# A helical minibinder against a GSKIP domain-containing protein

The starting design is a 71-residue minibinder that lays two of its helices against a mostly helical site on a GSKIP domain-containing protein from Zophobas morio.

Target sequence: MTEKVLDAENWKLEALAVVKDIENHVKSITVLNGTDQQIYFNLTTIEGNDFCIELSGSGFRVAGKSYNQKSDENEDFFETPYSLLDHVSPSFHKSFGNELLSKLTDLSNKNL

Starting binder: SSSSDEEDKEFFSEIINKIKKVFEQQKKNGESLSEVIDLVEKFKRPLKGPLEKYGLLKEFESLLDIMKKLQ

Predicted structure:
């Protein structure tokens, strides 16, 4: 009982950390209800493509190519949210690259 | 396959060049190097995938290691 509640709360906390890490690099992301085994996101890429993403002890996978679609099909697991998004969102890694370029420019200008 | 991949590789090569330029500027000016090092370290994980795809990961990591050593 207590262990299953902690697992579900832990998945929710991990999902919220993922949102914080990537929310500015997707069009939208929403944490769905989870279990003690896994949690899901509804995600729209920069390109406007919708996905349902599963996070579990196995990592991240595309659970569906539309919101709320929680398929059991054998989809590849990714160790990080970054590697999954690099796979399904061509503009995702450039968004991070542009953020780094912007911050490097700010740093250069700050130290005039 | 081709012009899009070439543009992406050039984009990430320019990021590495920008890091070098900012590092050289701060070193030449006698400024603290910790901010550029911390910034580049923060972006290592999110950029690892594309850097590895385009054969730039070793150059990126070597640059970061050199910057840390010269701190």

All structures and binding effects here are computed predictions, not laboratory measurements.

The binder's first helix runs along the target from His93 to Ser108, with binder Phe11, Ile15, Lys18, Ile19 and Val22 lining a strip that includes target Leu100, Leu101 and Leu104. Its second helix covers target Tyr82, Phe96 and Lys103. Salt bridges join binder Asp8 to target Lys94 and binder Glu35 to target Lys110.

Each trial makes one or more substitutions in the parent, the best binder so far, and is judged against it.

## The connecting loop and the second and third helices

Q: What is the expected affinity change for the Glu31Asn variant?

A: None to speak of, so the parent stays. Binder position 31 lies in the loop between the first two helices, and either side chain rests against target Asn111. Nearby, binder Gln26 gains a hydrogen bond to Asn111 and contact with target Leu107, and binder Val22 reaches target Ser108, while binder Ile19 loses target Leu104. These shifts may offset one another.

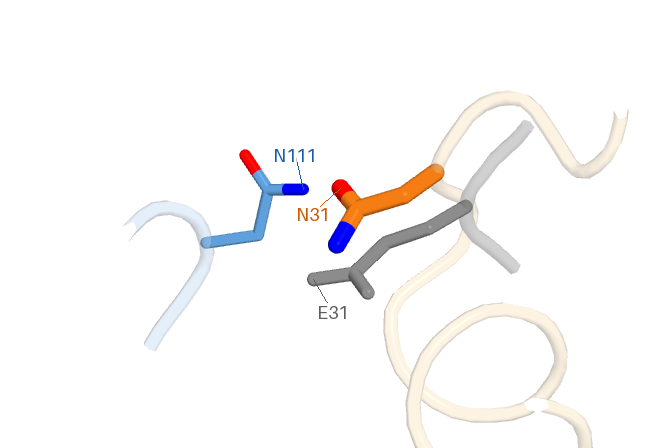
Glu31Asn beside target Asn111, with the old side chain in gray, the new one in orange and the target in blue. The close-ups each come from a single predicted structure, whose polar contacts are dashed; the description keeps to bonds found in a majority of the models.

Q: Is the Arg45Glu + Phe60Tyr variant predicted to gain or lose affinity for the target?

A: It gains predicted affinity and becomes the parent. In the second helix, Arg45 only grazes target Thr80 and Tyr82, whereas Glu45 settles against Tyr82. In the third helix, Phe60 has no lasting target contact, and Tyr60 just reaches target Leu100. Binder Leu39 meanwhile loses target Leu100 and Leu104. Closer packing on Tyr82 may help, but the substitutions arrive together, so neither can take the credit alone.

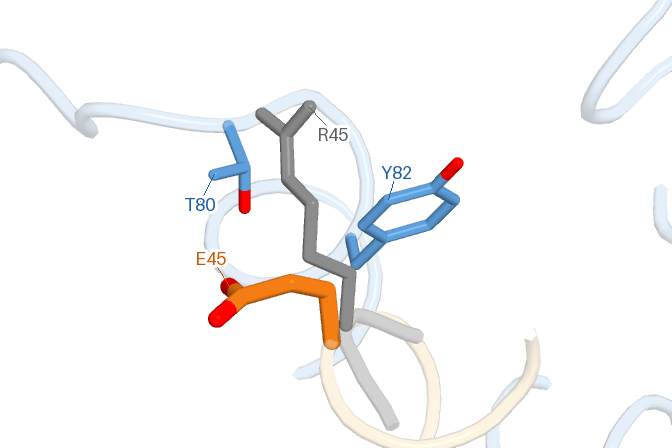
Arg45Glu with target Thr80 and Tyr82.

Q: Evaluate Phe43Arg: is it modelled as a better binder, a worse binder or an equivalent one?

A: A worse binder in the model, and it is dropped. Phe43, in the second helix, lies against target Phe96, Glu99, Leu100 and Lys103. Arginine loses Glu99 and puts a positive charge close to Lys103. A neutral ring probably suits this largely nonpolar patch better than a flexible, charged chain.

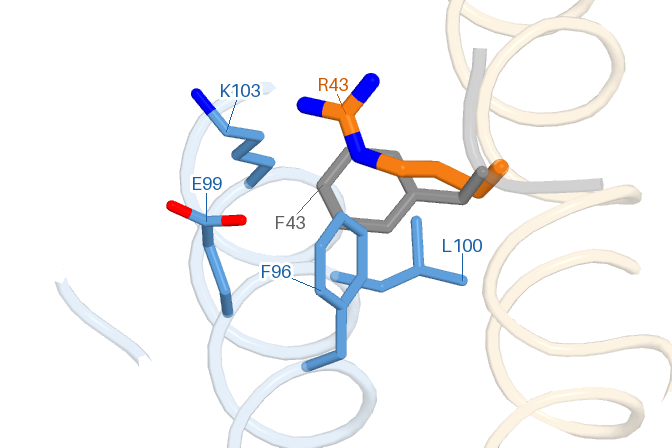
Phe43Arg among target Phe96, Glu99, Leu100 and Lys103.

## Around target Asp86, His93 and Leu100

Q: Should the Phe12Tyr variant be considered a predicted downgrade from the parent?

A: No, a predicted upgrade, and it is carried forward. Phe12, in the first helix, leans on target His93. Tyrosine keeps that contact and also hydrogen bonds to the histidine's side chain and backbone. The likely benefit is that its hydroxyl finds polar partners without sacrificing the ring's packing.

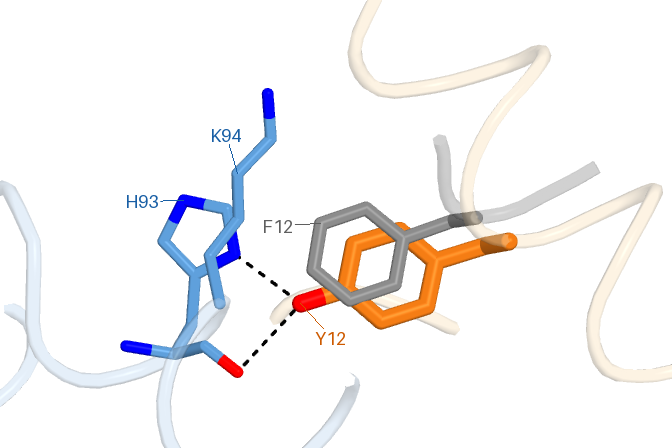
Phe12Tyr beside target His93 and Lys94.

Q: Estimate whether Phe43His + Gly49Ser improves, impairs or maintains binding.

A: It is predicted to impair binding, so the parent stays. His43 keeps target Phe96 and Leu100, but trades packing on Glu99 for a hydrogen bond and loses Lys103. Position 49, also in the second helix, only brushes target Asp86 as either glycine or serine. The smaller, more polar ring may cover its patch less well, though this trial cannot apportion the loss.

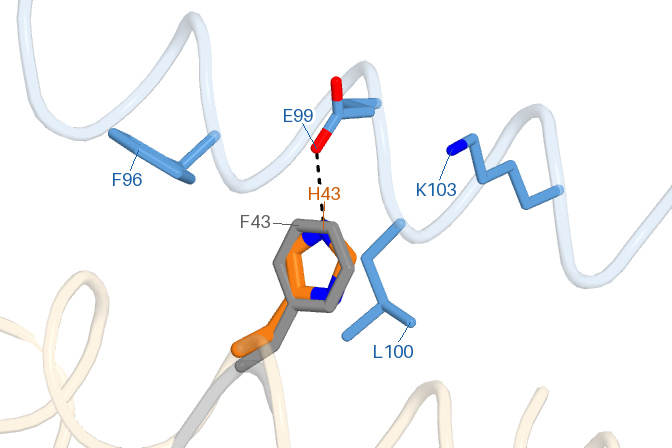
Phe43His with target Phe96, Glu99, Leu100 and Lys103.

Q: Should I expect Tyr60Ala to leave binding intact, or change it?

A: Expect a change for the worse; Tyr60 is retained. Alanine gives up the tyrosine's glancing contact with target Leu100. So light a contact hardly explains the result, and the ring may also support the binder's own helices. This suggests that bulk matters here, without showing whether tyrosine beats the original phenylalanine.

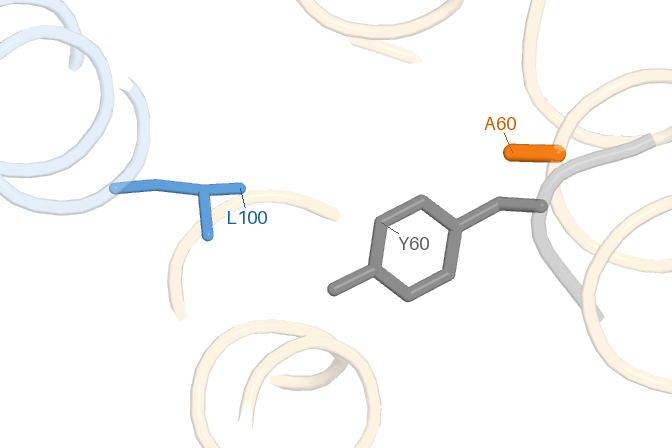
Tyr60Ala near target Leu100.

Q: What affinity change is expected from Gly49Ser alone?

A: A predicted decrease, so glycine stays. Both residues make only marginal contact with target Asp86, and the contacts do not explain the loss. Serine may therefore account for some or all of the earlier decline with Phe43His + Gly49Ser.

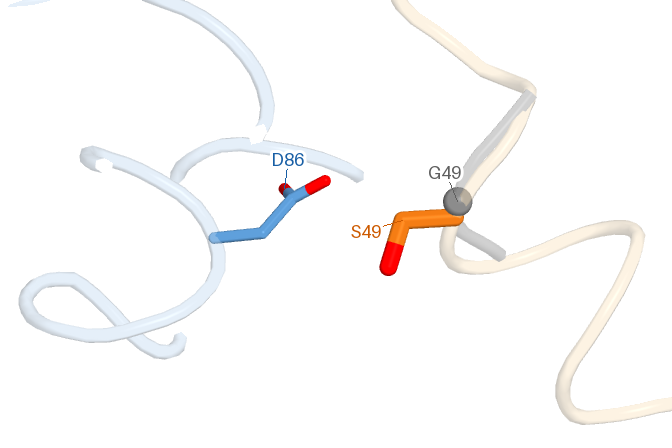
Gly49Ser near target Asp86.

## The loop and the first helix

Q: Tell me whether Glu31Asn, made in the current parent, gains or loses predicted affinity.

A: Neither; predicted affinity is about the same, and Glu31 stays. In this parent, the glutamate both touches target Asn111 and hydrogen bonds to it. The shorter asparagine keeps only the touch. Hydrogen bonds appear from binder Gln26 to Asn111 and from binder Lys18 to target Thr105, perhaps making up the difference.

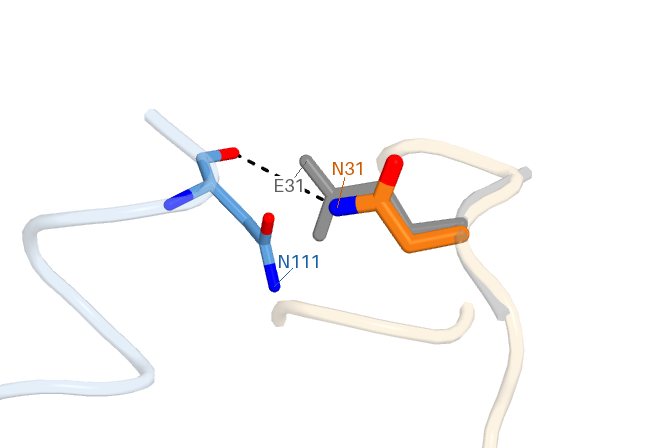
Glu31Asn in the current parent, beside target Asn111.

Q: Evaluate Phe11Tyr + Gln26Phe: better, worse or equivalent as a predicted binder?

A: Worse, by prediction, and the pair is set aside. Phe11 lies over target Lys94, Gly97, Asn98 and Leu101. Tyr11 replaces the packing on Asn98 with hydrogen bonds to that residue and to the Lys94 backbone. Farther along the first helix, Gln26 skims target Leu107, while Phe26 sits against Leu107 and Asn111. Binder Lys18 also gains a hydrogen bond to target Thr105.

These added contacts do not explain a decline. A hydroxyl must shed water to enter an interface, a cost that may go unpaid here, but either substitution could be responsible.

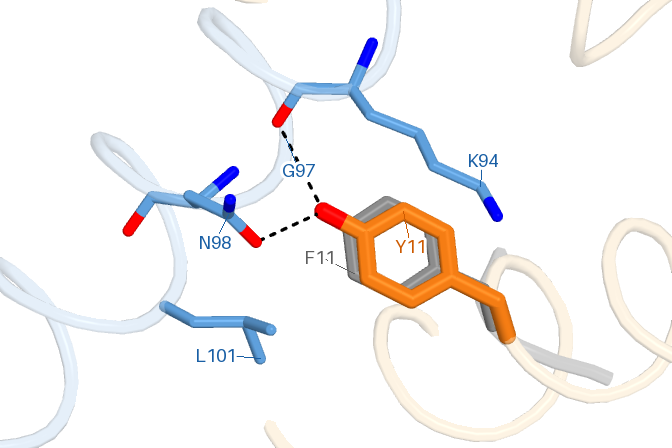
Phe11Tyr with target Lys94, Gly97, Asn98 and Leu101.

Q: Does the prediction make Glu14Lys a downgrade from the parent?

A: No, essentially a lateral move, and it is not kept. Glu14, in the first helix, has no persistent contact with the target, and lysine only just reaches target Leu101. The charge reversal is probably tolerated because this position lies at the margin of the interface.

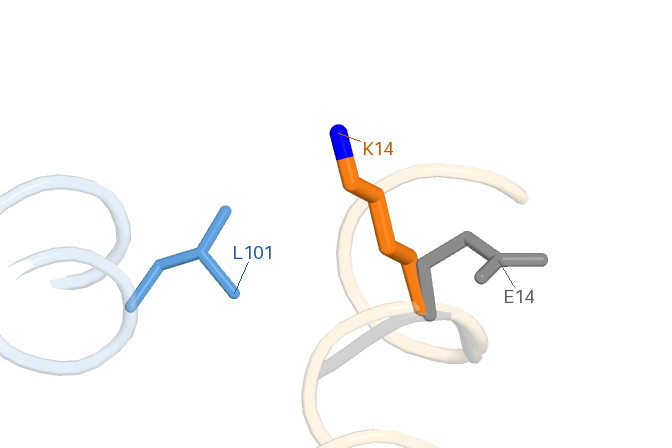
Glu14Lys near target Leu101.

## Along the target helix from Lys94 to Ser108

Q: Is Phe43Ile estimated to improve, impair or maintain binding?

A: It likely impairs modelled binding, so Phe43 remains. Isoleucine holds on to target Glu99 and Leu100 but loses Phe96 and Lys103, and binder Lys42 now lies near the like-charged Lys103. Hydrophobicity alone seems insufficient. As with arginine and histidine, the replacement packs against less of the patch than phenylalanine's broad, flat ring does.

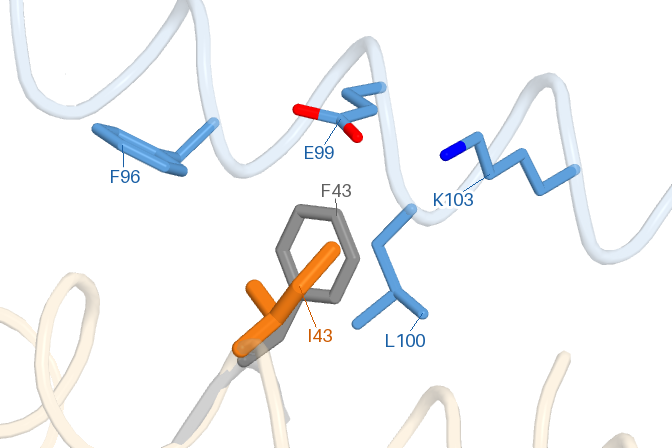
Phe43Ile among target Phe96, Glu99, Leu100 and Lys103.

Q: Should I expect Gln25Thr to leave binding to the target intact, or change it?

A: Expect it to stay about intact; the parent is unchanged. Gln25, late in the first helix, hydrogen bonds to the side chain and backbone of target Ser108, while the shorter threonine makes no lasting contact. Binder Lys18 picks up a hydrogen bond to Ser108, and binder Val22 loses target Leu104. The glutamine's bonds appear dispensable, possibly because the lysine can stand in.

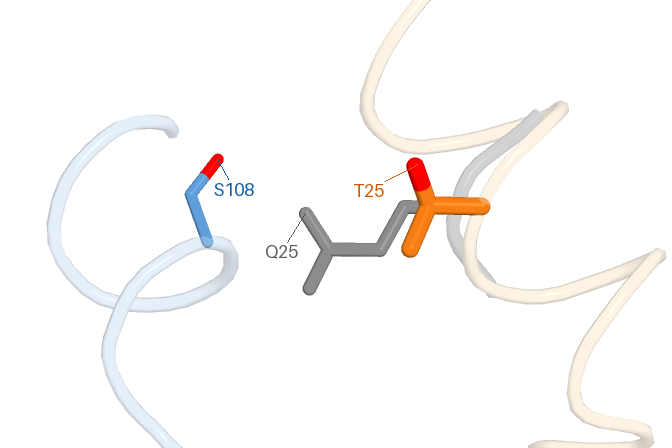
Gln25Thr beside target Ser108.

Q: What is the expected affinity change for Phe11Tyr + Phe43His?

A: A large predicted decrease, and the pair is dropped. Tyr11 again exchanges packing on target Asn98 for hydrogen bonds to Asn98 and the Lys94 backbone. His43 again hydrogen bonds to target Glu99 and loses its packing on Glu99 and Lys103. Binder Tyr12 also loses its bond to the backbone of target His93. Making both phenylalanine sites more polar may unsettle both contact helices, although neither substitution is tested alone.

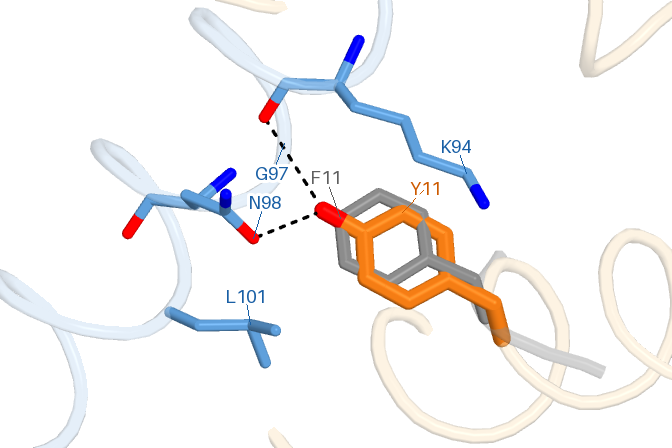
Phe11Tyr, from the variant that also carries Phe43His, with target Lys94, Gly97, Asn98 and Leu101.

## Around target Leu104 and its neighbours

Q: Does Ile19Val + Glu31Asn gain or lose affinity in the prediction?

A: Neither; predicted affinity holds about level, and the parent stays. Trimming Ile19 to valine loosens the first helix's contact with target Leu104. Asn31 still touches target Asn111 but lacks glutamate's hydrogen bond. Binder Gln26 now touches and bonds to Asn111, and binder Lys18 bonds to target Thr105, so neighbours may again be compensating.

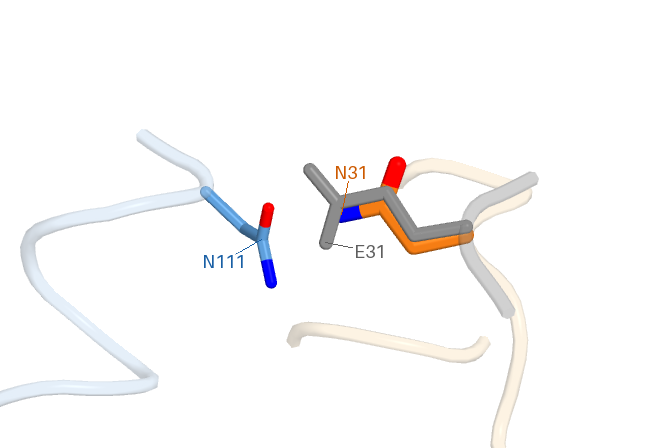
Glu31Asn, from the variant that also carries Ile19Val, beside target Asn111.

Q: Evaluate Lys18Val: is it expected to be a better, worse or equivalent binder?

A: Equivalent in the model, and it is not adopted. Lys18, in the first helix, lies along target Leu101, Leu104 and Thr105. Valine loses the threonine but keeps the leucines. This suggests that the lysine's hydrocarbon stem does the useful work and its charge is optional.

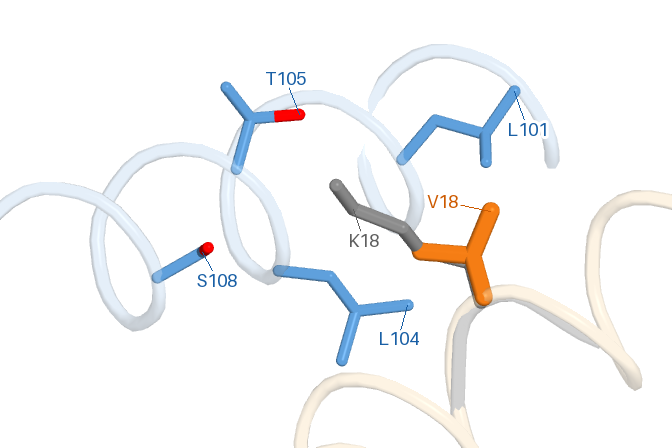
Lys18Val with target Leu101, Leu104, Thr105 and Ser108.

Q: Should Leu39Asp + Glu45Asp be considered a predicted downgrade from the parent?

A: No, the prediction is essentially a lateral move, and the parent stays. In the second helix, Leu39 contacts target Lys103 and Leu107, whereas Asp39 keeps only Lys103. Asp45 meets target Tyr82 as glutamate does. A negative charge near the lysine might offset the lost nonpolar contact, though no salt bridge is seen and the two effects cannot be separated.

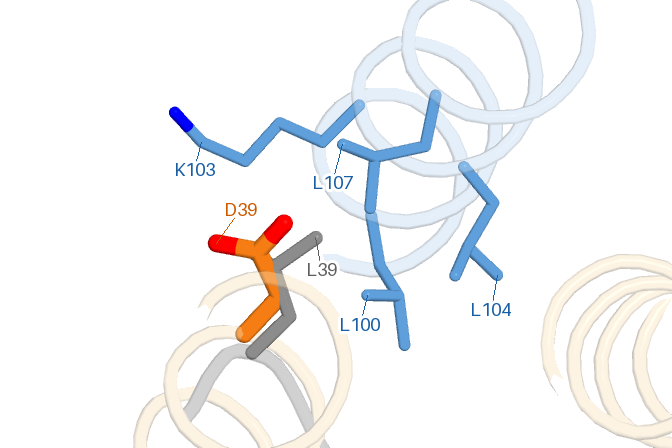
Leu39Asp with target Leu100, Lys103, Leu104 and Leu107.

## The whole interface

The best design overall carries Phe12Tyr + Arg45Glu + Phe60Tyr. It is predicted to bind better than the starting design, and its interface is modelled with confidence.

Final binder: SSSSDEEDKEFYSEIINKIKKVFEQQKKNGESLSEVIDLVEKFKEPLKGPLEKYGLLKEYESLLDIMKKLQ

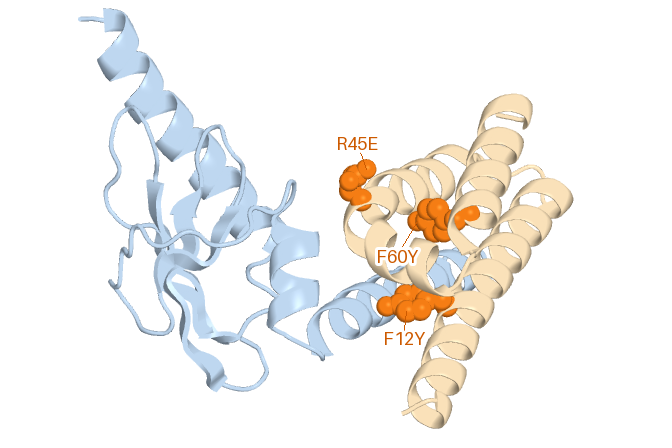
The final complex, with the target in pale blue, the binder in pale orange and the side chains that differ from the start as orange spheres.

The predictions favor a nonpolar centre with selected polar contacts around it. Binder position 43 wants phenylalanine across target Phe96, Glu99, Leu100 and Lys103, and position 12 favors tyrosine, which both packs against and hydrogen bonds to target His93. Glu45 against target Tyr82 and Tyr60 near target Leu100 are favored as a pair. Phe11 over target Gly97 and Leu101 is the safer choice, although its replacement is tested only in combinations.

Binder Ile15, Val22, Pro46, Leu47 and Pro50 supply further packing, and Asp8 and Glu35 pair with target lysines, but no trial tests them. Binder positions 14, 18, 19, 25, 31 and 39 accept the substitutions tried with little predicted change, as does aspartate at 45.

The predictions argue against arginine or isoleucine at binder position 43, alanine at 60, serine at 49, and the tested combinations containing Tyr11 or His43, above all those two together. Extra hydrogen bonds look most promising where they leave the aromatic packing in place.